The target is a pentapeptide repeat-containing protein from Actinomycetes, or possibly one domain of it. The starting design is a helical minibinder of 69 residues that finds no reliable placement against it. All structures here come from modelling, and the effects on binding are predictions made by evaluating those models, not measurements.

Target sequence: MFDCFGAGQRITQENPGADLSTMRQLHELMWLLTEALKIDSAQAVHPKLRAALAEIDHLAGGTPASKDAEEQRRKVNPLLQKASHLARAGTARTDHRGANLIGRKMRGADLRGASFRGALLIGADLREADLRRADFTGADLRGTDLRGANLADALFLTRSQLRAAVTSP

Starting design: MKLTKENYELLKKFFKEYSFTVEDVNDLDDNEAYYMMKEAGLFNDIEKEEFKEMFKEFKKLFKEEEEKQ

Modelled complex:
Amino acid sequence: MFDCFGAGQRITQENPGADLSTMRQLHELMWLLTEALKIDSAQAVHPKLRAALAEIDHLAGGTPASKDAEEQRRKVNPLLQKASHLARAGTARTDHRGANLIGRKMRGADLRGASFRGALLIGADLREADLRRADFTGADLRGTDLRGANLADALFLTRSQLRAAVTSP
Amino acid sequence: MKLTKENYELLKKFFKEYSFTVEDVNDLDDNEAYYMMKEAGLFNDIEKEEFKEMFKEFKKLFKEEEEKQ
């Protein structure tokens, strides 16, 4: 589940006939696609990312059903995963997707390009870890200790995820 | 599980539609591929270890087929 808070809030004022949950899901996908378009190493998928963004923008301008959001998610997810794969080239691409890492002690770990897609990182100790280009899509970062971590070019890391984590003394 | 012709063609169609090269496919971790398929709504009724066995064979055959072109 991807919870991107930046895109969904304005839709409720402009399209009152649409289901709020559906509109939030569509705008979450739009945010993810926009973020993926910022990944220069994934230029090979940029035309498909732009096409997907345009299709979702069109749907959001109407009265989409919940089936529309789910269908778009299924079409978009492989594009986001390819963009992530390309962005993480040259790293170990350590696979922690969906992993239960609750409370895991990983201080100072080399996790460059790791995938934490959908991982549970609740209370994990990632102090001083190298998380450059790690993929945080849908990761649960509540109470995750990120003090001193290197998050340069982290993928799909939201402000909400960071607020849930420990990032300062 | 055994790689059927039907499943081979389904996987081939998927990866070609999303512009994965042979190199991209062979660089995919089998666990990553499993979740990629499930998130796309494919192979939802297949257990992870069964998929991974089938996918290892898919990678070999797909590479061989594409290198003949």

## Candidate 1

With Y18H, in the binder's first helix, the modelled interface deteriorates. Histidine is smaller and more polar than tyrosine, but neither version settles on the target, so no contact explains the difference. The starting design remains the current lead.

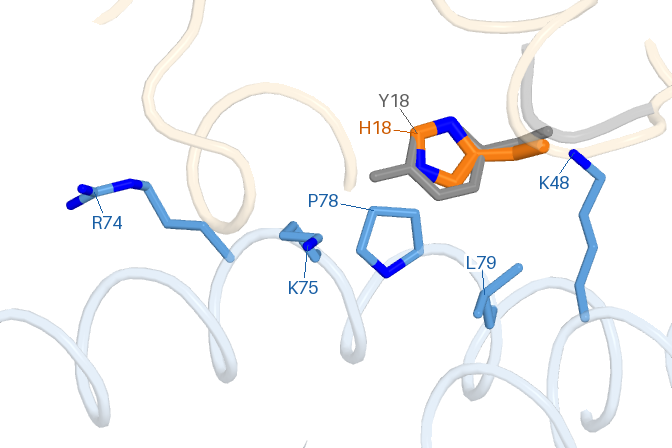
Y18H near target Lys48, Pro78 and Leu79, with the old side chain gray, the new one orange and target residues blue. These views use one predicted model apiece and draw its polar contacts as dashes; the text counts only contacts that most of the models share.

## Candidate 2

The edits are S19D/L28H/M36K/A40Y, and the modelled interface deteriorates. They add charge or polarity in two loops and the third helix, along with a bulky ring at position 40. The binder's placement stays uncertain, and the edits are dropped.

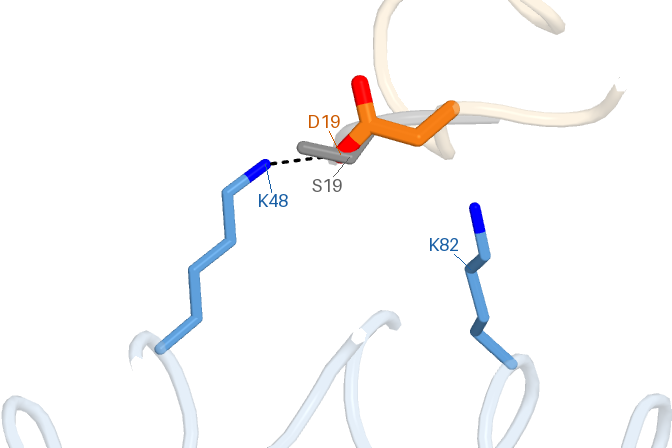
S19D beside target Lys48 and Lys82.

## Candidate 3

Y18F/E32Y/E39R/A40E causes the modelled interface to deteriorate. The set removes a hydroxyl from the first helix and rearranges charges along the third, without yielding a dependable pose that could show why. The current lead is unchanged.

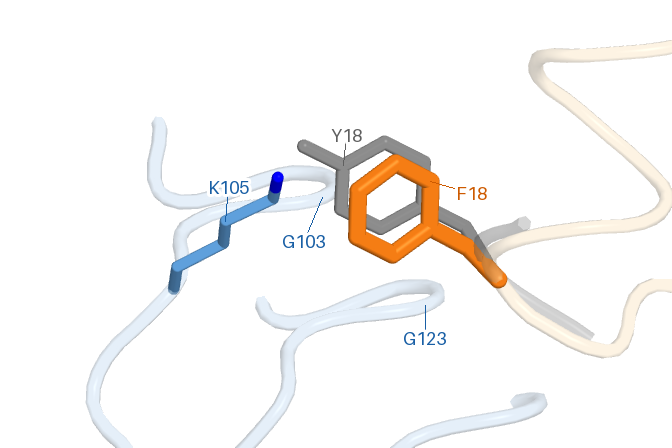
Y18F near target Gly103, Lys105 and Gly123, with the old binder laid onto the new pose.

## Candidate 4

Under F14T/Y18K/E39T, the modelled interface deteriorates. Two aromatic rings in the first helix give way to polar side chains, and the third helix loses an acid. No binding site emerges, and nothing is kept.

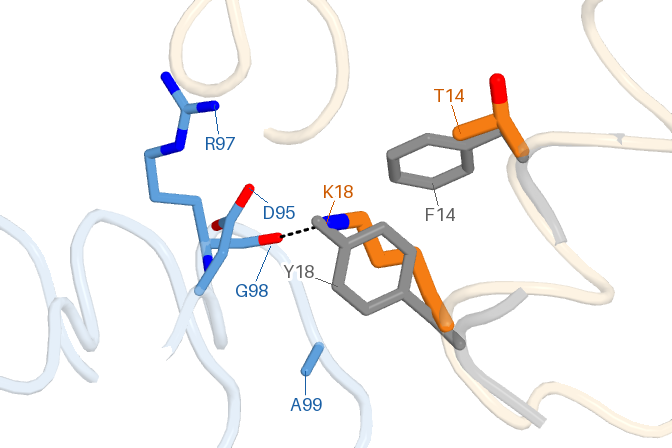
Y18K and F14T near target Asp95, Arg97 and Gly98, with the old binder laid onto the new pose.

## Candidate 5

F20L is tried alone, and the modelled interface deteriorates. This loop position stays hydrophobic but loses its flat ring. Both poses are too uncertain to interpret, and the starting design stays in place.

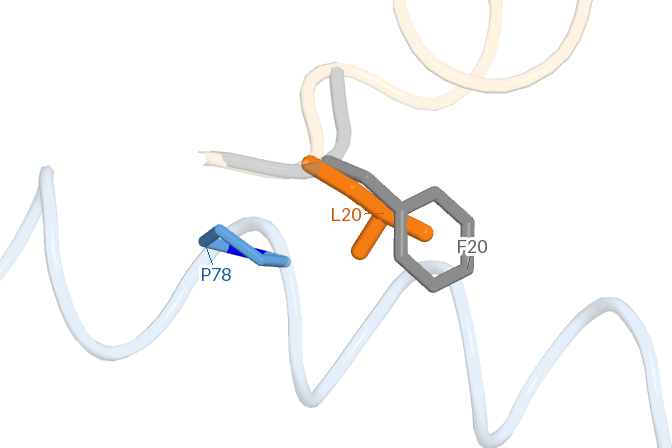
F20L near target Pro78, with the old binder laid onto the new pose.

## Candidate 6

With Y18H/S19V/F20W/D29S, the modelled interface improves greatly, and the binder takes up a defined position. Its His18 rests against target Pro78 and Leu79. In the following loop, Val19 touches target Val45 and Lys48 and hydrogen-bonds through its backbone to Lys82, while Trp20 lies against target Gln81, Lys82 and His85. Binder Ser29, in a later loop, hydrogen-bonds to target Asp95.

Valine and tryptophan plausibly suit the nonpolar stems of the lysines, and serine can donate a hydrogen bond where aspartate would face a like charge. No single edit can be credited, and Y18H was unfavorable alone. All four pass into the current lead.

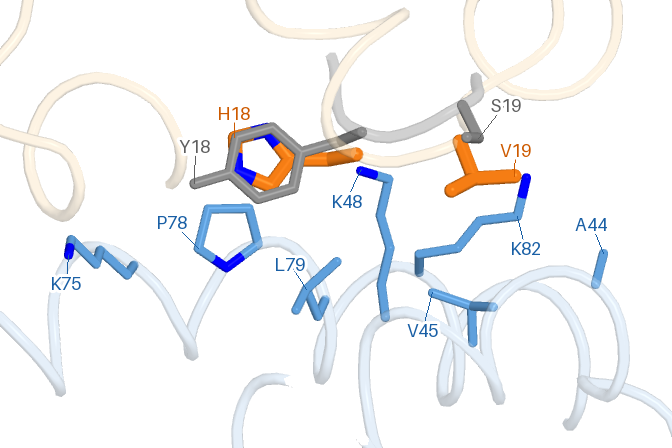
Y18H and S19V among target Val45, Lys48, Pro78, Leu79 and Lys82.

## Candidate 7

E39P, in the third helix, makes the modelled interface deteriorate sharply. In the current lead, Glu39 hydrogen-bonds to target Asn77 and Gln81 and forms salt bridges with Arg97 and Arg117. Proline can do neither and tends to disrupt helices, so either effect could explain why the pose becomes unreliable. Glu39 stays.

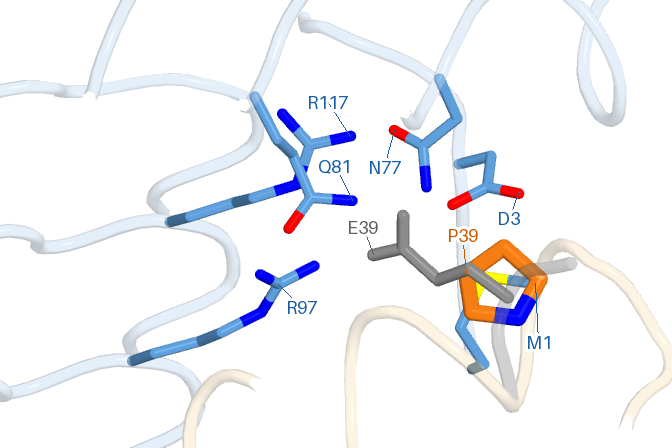
E39P facing target Asn77, Gln81, Arg97 and Arg117.

## Candidate 8

After D45E, the modelled interface is essentially unchanged. Neither acid at this loop position keeps in touch with the target. A hydrogen bond from the backbone of binder Asp24 to target His85 disappears at no evident cost. The edit is not adopted.

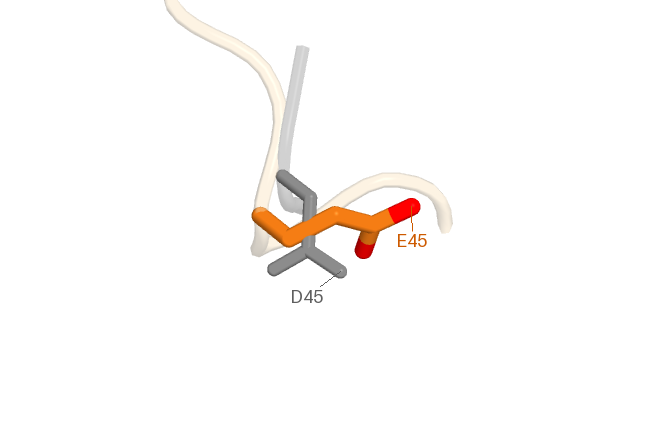
D45E, with no target residue close enough to be drawn.

## Candidate 9

The modelled interface deteriorates severely with F14L/V19A/L28F/S29Q. In the current lead, Phe14 sits on target Pro78, Val19 on Val45 and Lys48, Leu28 grazes His85, and Ser29 bonds to Asp95. Shrinking the first two side chains and enlarging the others may spoil the fit, but the candidate has no trustworthy pose in which to check. It is discarded.

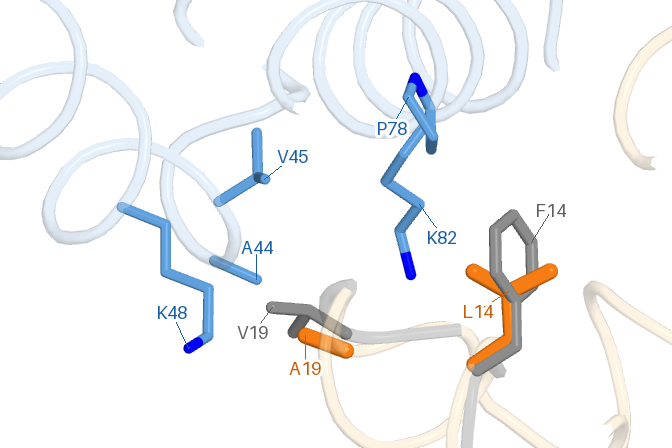
V19A and F14L near target Val45, Lys48, Pro78 and Lys82, with the variant laid onto the earlier design's pose.

## Candidate 10

For W20Y/L28S/E39N/A40L, the modelled interface deteriorates heavily, and the defined pose is lost. Tyrosine offers less surface than Trp20 to target Lys82 and His85, and asparagine lacks the charge that pairs Glu39 with the target's arginines. Either could contribute, as could the edits at Leu28 and Ala40, which only brush target His85 and Arg74, respectively. The current lead stands.

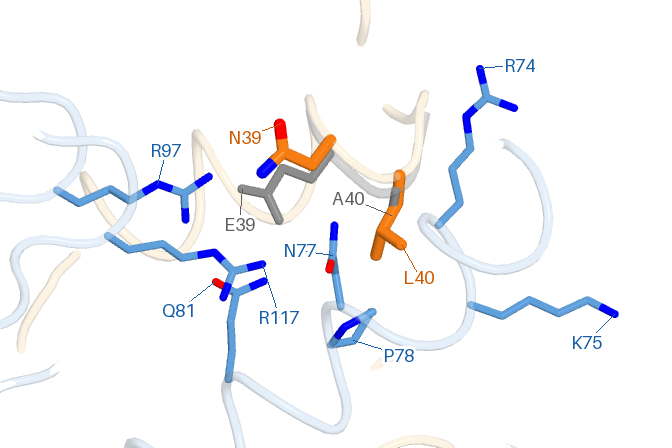
E39N and A40L near target Arg74, Asn77, Gln81, Arg97 and Arg117, with the variant laid onto the earlier design's pose.

## Candidate 11

With A40Q, in the third helix, the modelled interface improves. Alanine hardly reaches target Arg74, whereas glutamine lies against it and hydrogen-bonds to its backbone. Length combined with an amide tip probably accounts for the gain. Binder Glu32 also picks up a hydrogen bond to target Ser115. The edit joins the current lead.

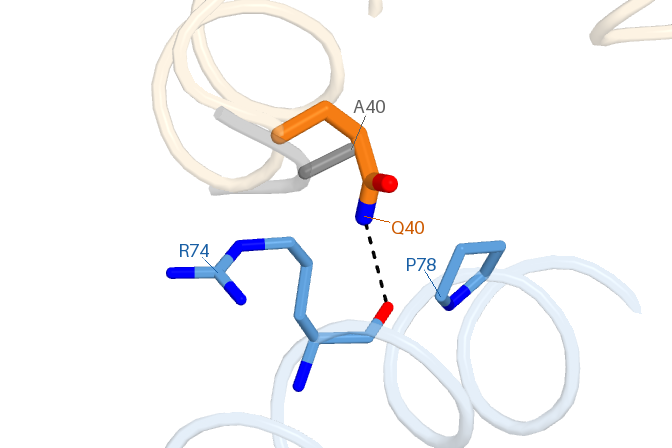
A40Q beside target Arg74 and Pro78.

## Candidate 12

F14L/V19I/Y35Q follows, and the modelled interface deteriorates. Binder Leu14 only skims target Pro78, and Gln35 keeps tyrosine's contact with target Arg97 but not with Gly98. Ile19 adds contact with target Val45.

Elsewhere, binder His18 and Trp20 gain hydrogen bonds to the target's backbone, but Glu32 loses its links to target Arg88 and Ser115, and Asp24 its bond to His85. These losses and the reduced aromatic packing may outweigh the gains. The set is dropped.

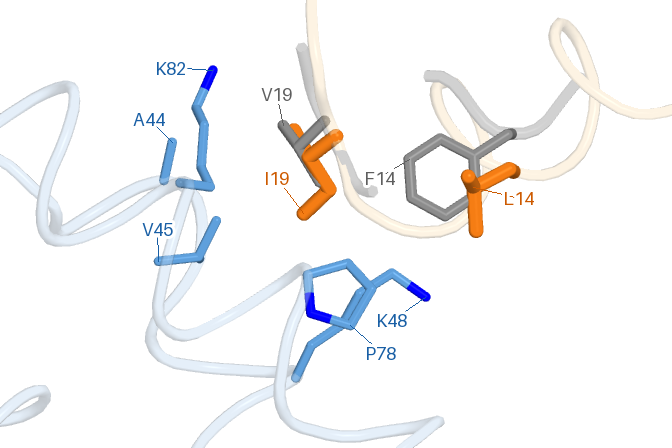
V19I and F14L near target Val45, Lys48, Pro78 and Lys82.

## Candidate 13

With V19G/D30E/M36E/Q40A, the modelled interface deteriorates markedly. Binder Gly19 retains the backbone bond to target Lys82 but has no side chain to rest on Lys48, and Ala40 gives up the bond to target Arg74. Glu36 keeps methionine's contact with target Gln81 and adds a salt bridge to Arg97, while position 30 stays out of contact.

Binder Glu32 trades target Ser115 for Gln81, to which Glu39 loses its bond. The new salt bridge apparently cannot offset the losses, and the current lead is retained.

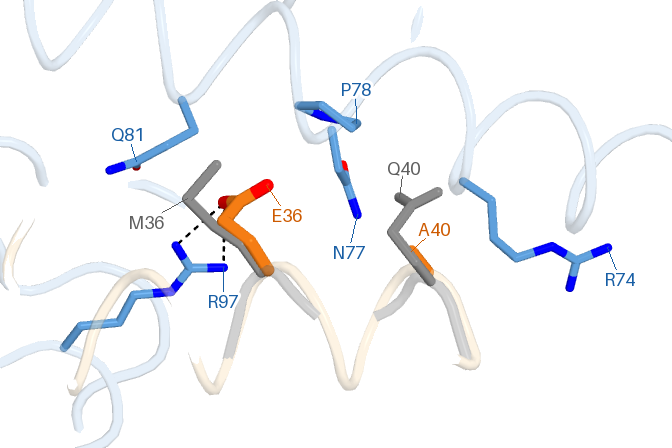
M36E and Q40A near target Arg74, Gln81 and Arg97.

## Candidate 14

L10I/D27S/E65D is applied, and the modelled interface improves. In the binder's second helix, Ser27 replaces aspartate's salt bridge to target Arg93 with hydrogen bonds to both Arg93 and His85. Positions 10 and 65, in the first and last helices, have no lasting target contact before or after. The small hydroxyl side chain is the likeliest cause, though it is not tested alone. All three edits enter the current lead.

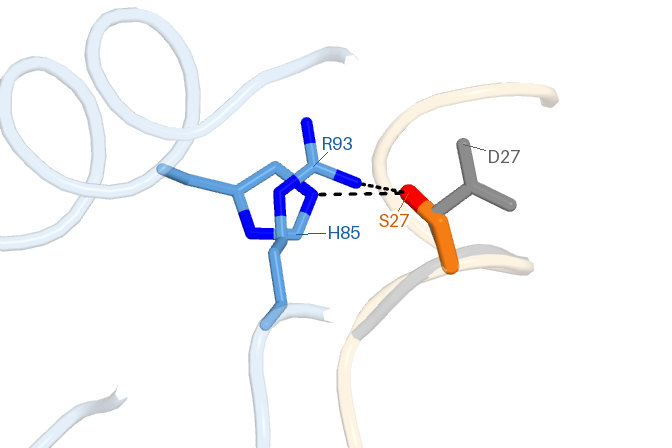
D27S with target His85 and Arg93.

## Candidate 15

Under E17D/N31E/E32L/E39Q, the modelled interface deteriorates steeply, leaving no dependable pose. In the current lead, Asn31 hydrogen-bonds to target Asp95 and the backbone of Arg97, while Glu32 and Glu39 pair with target Arg88 and Arg97, respectively. The edits put an acid beside Asp95 and remove both pairing charges, a likely electrostatic mismatch. Binder Glu17 bonds to target Lys48 through its backbone, so the effect of shortening it is unclear. None is kept.

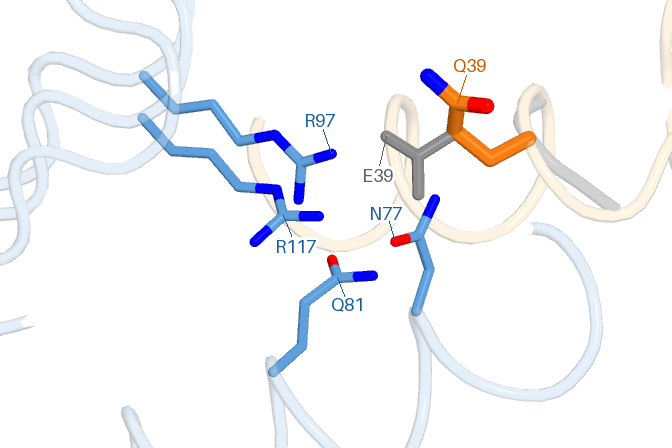
E39Q near target Asn77, Gln81, Arg97 and Arg117, with the variant laid onto the earlier design's pose.

## Candidate 16

V19L/S27T/Q40V makes the modelled interface deteriorate substantially, and the placement becomes uncertain. Valine cannot reproduce the hydrogen bond from binder Gln40 to target Arg74. Leucine might fit poorly by target Lys48, and threonine's extra methyl might crowd target His85 or Arg93, but these effects cannot be separated. The edits are dropped.

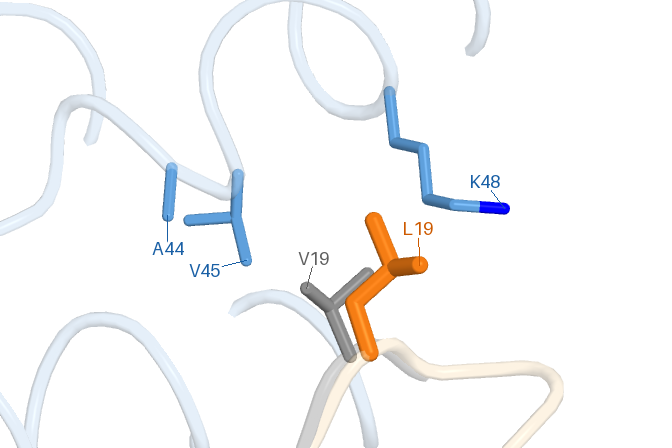
V19L near target Ala44, Val45 and Lys48, with the variant laid onto the earlier design's pose.

## The final design and what the target favors

Candidate 14 is the best design overall, carrying L10I/Y18H/S19V/F20W/D27S/D29S/A40Q/E65D. Its modelled interface is confidently placed and greatly improved over the start.

Final design: MKLTKENYEILKKFFKEHVWTVEDVNSLSDNEAYYMMKEQGLFNDIEKEEFKEMFKEFKKLFKEDEEKQ

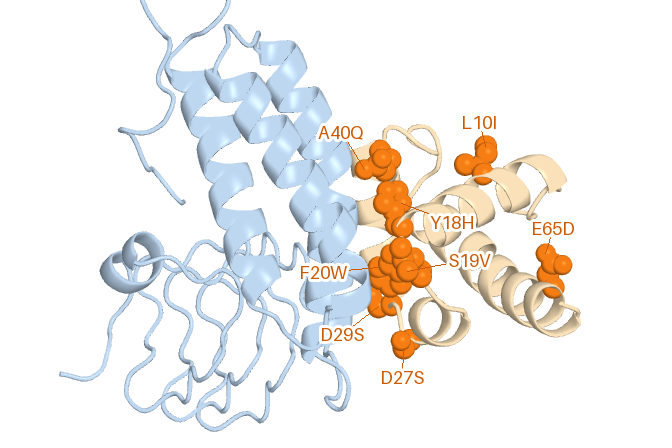
The whole final complex, with the target pale blue, the binder pale orange and side chains that differ from the start as orange spheres.

On the target's helices, the predictions favor rings and compact hydrophobic side chains: binder Phe14 and His18 on target Pro78, Val19 on Lys48, and Trp20 on Lys82 and His85. Binder Asp24 adds a salt bridge to target Lys82, while Leu28 and Met36 rest on target His85 and Gln81, respectively.

Toward the target's loops, they favor small neutral hydrogen-bonding groups: binder Ser27 for target His85 and Arg93, and binder Ser29 and Asn31 for target Asp95. The binder's third helix supplies acids for the target's arginines, Glu32 for Arg88 and Glu39 for Arg97, with Glu39 also bonding to target Asn77 and Gln81. The same helix sets Tyr35 against target Arg97 and extends the amide of Gln40 to the backbone of target Arg74.

The predictions argue against proline at binder position 39 and favor glutamine over alanine at 40, both on the evidence of single edits. Less certainly, because these edits came in groups, they argue against removing the charges at 32 and 39, adding acids beside target Asp95, or shrinking the side chains at 14, 19, 20 and 35.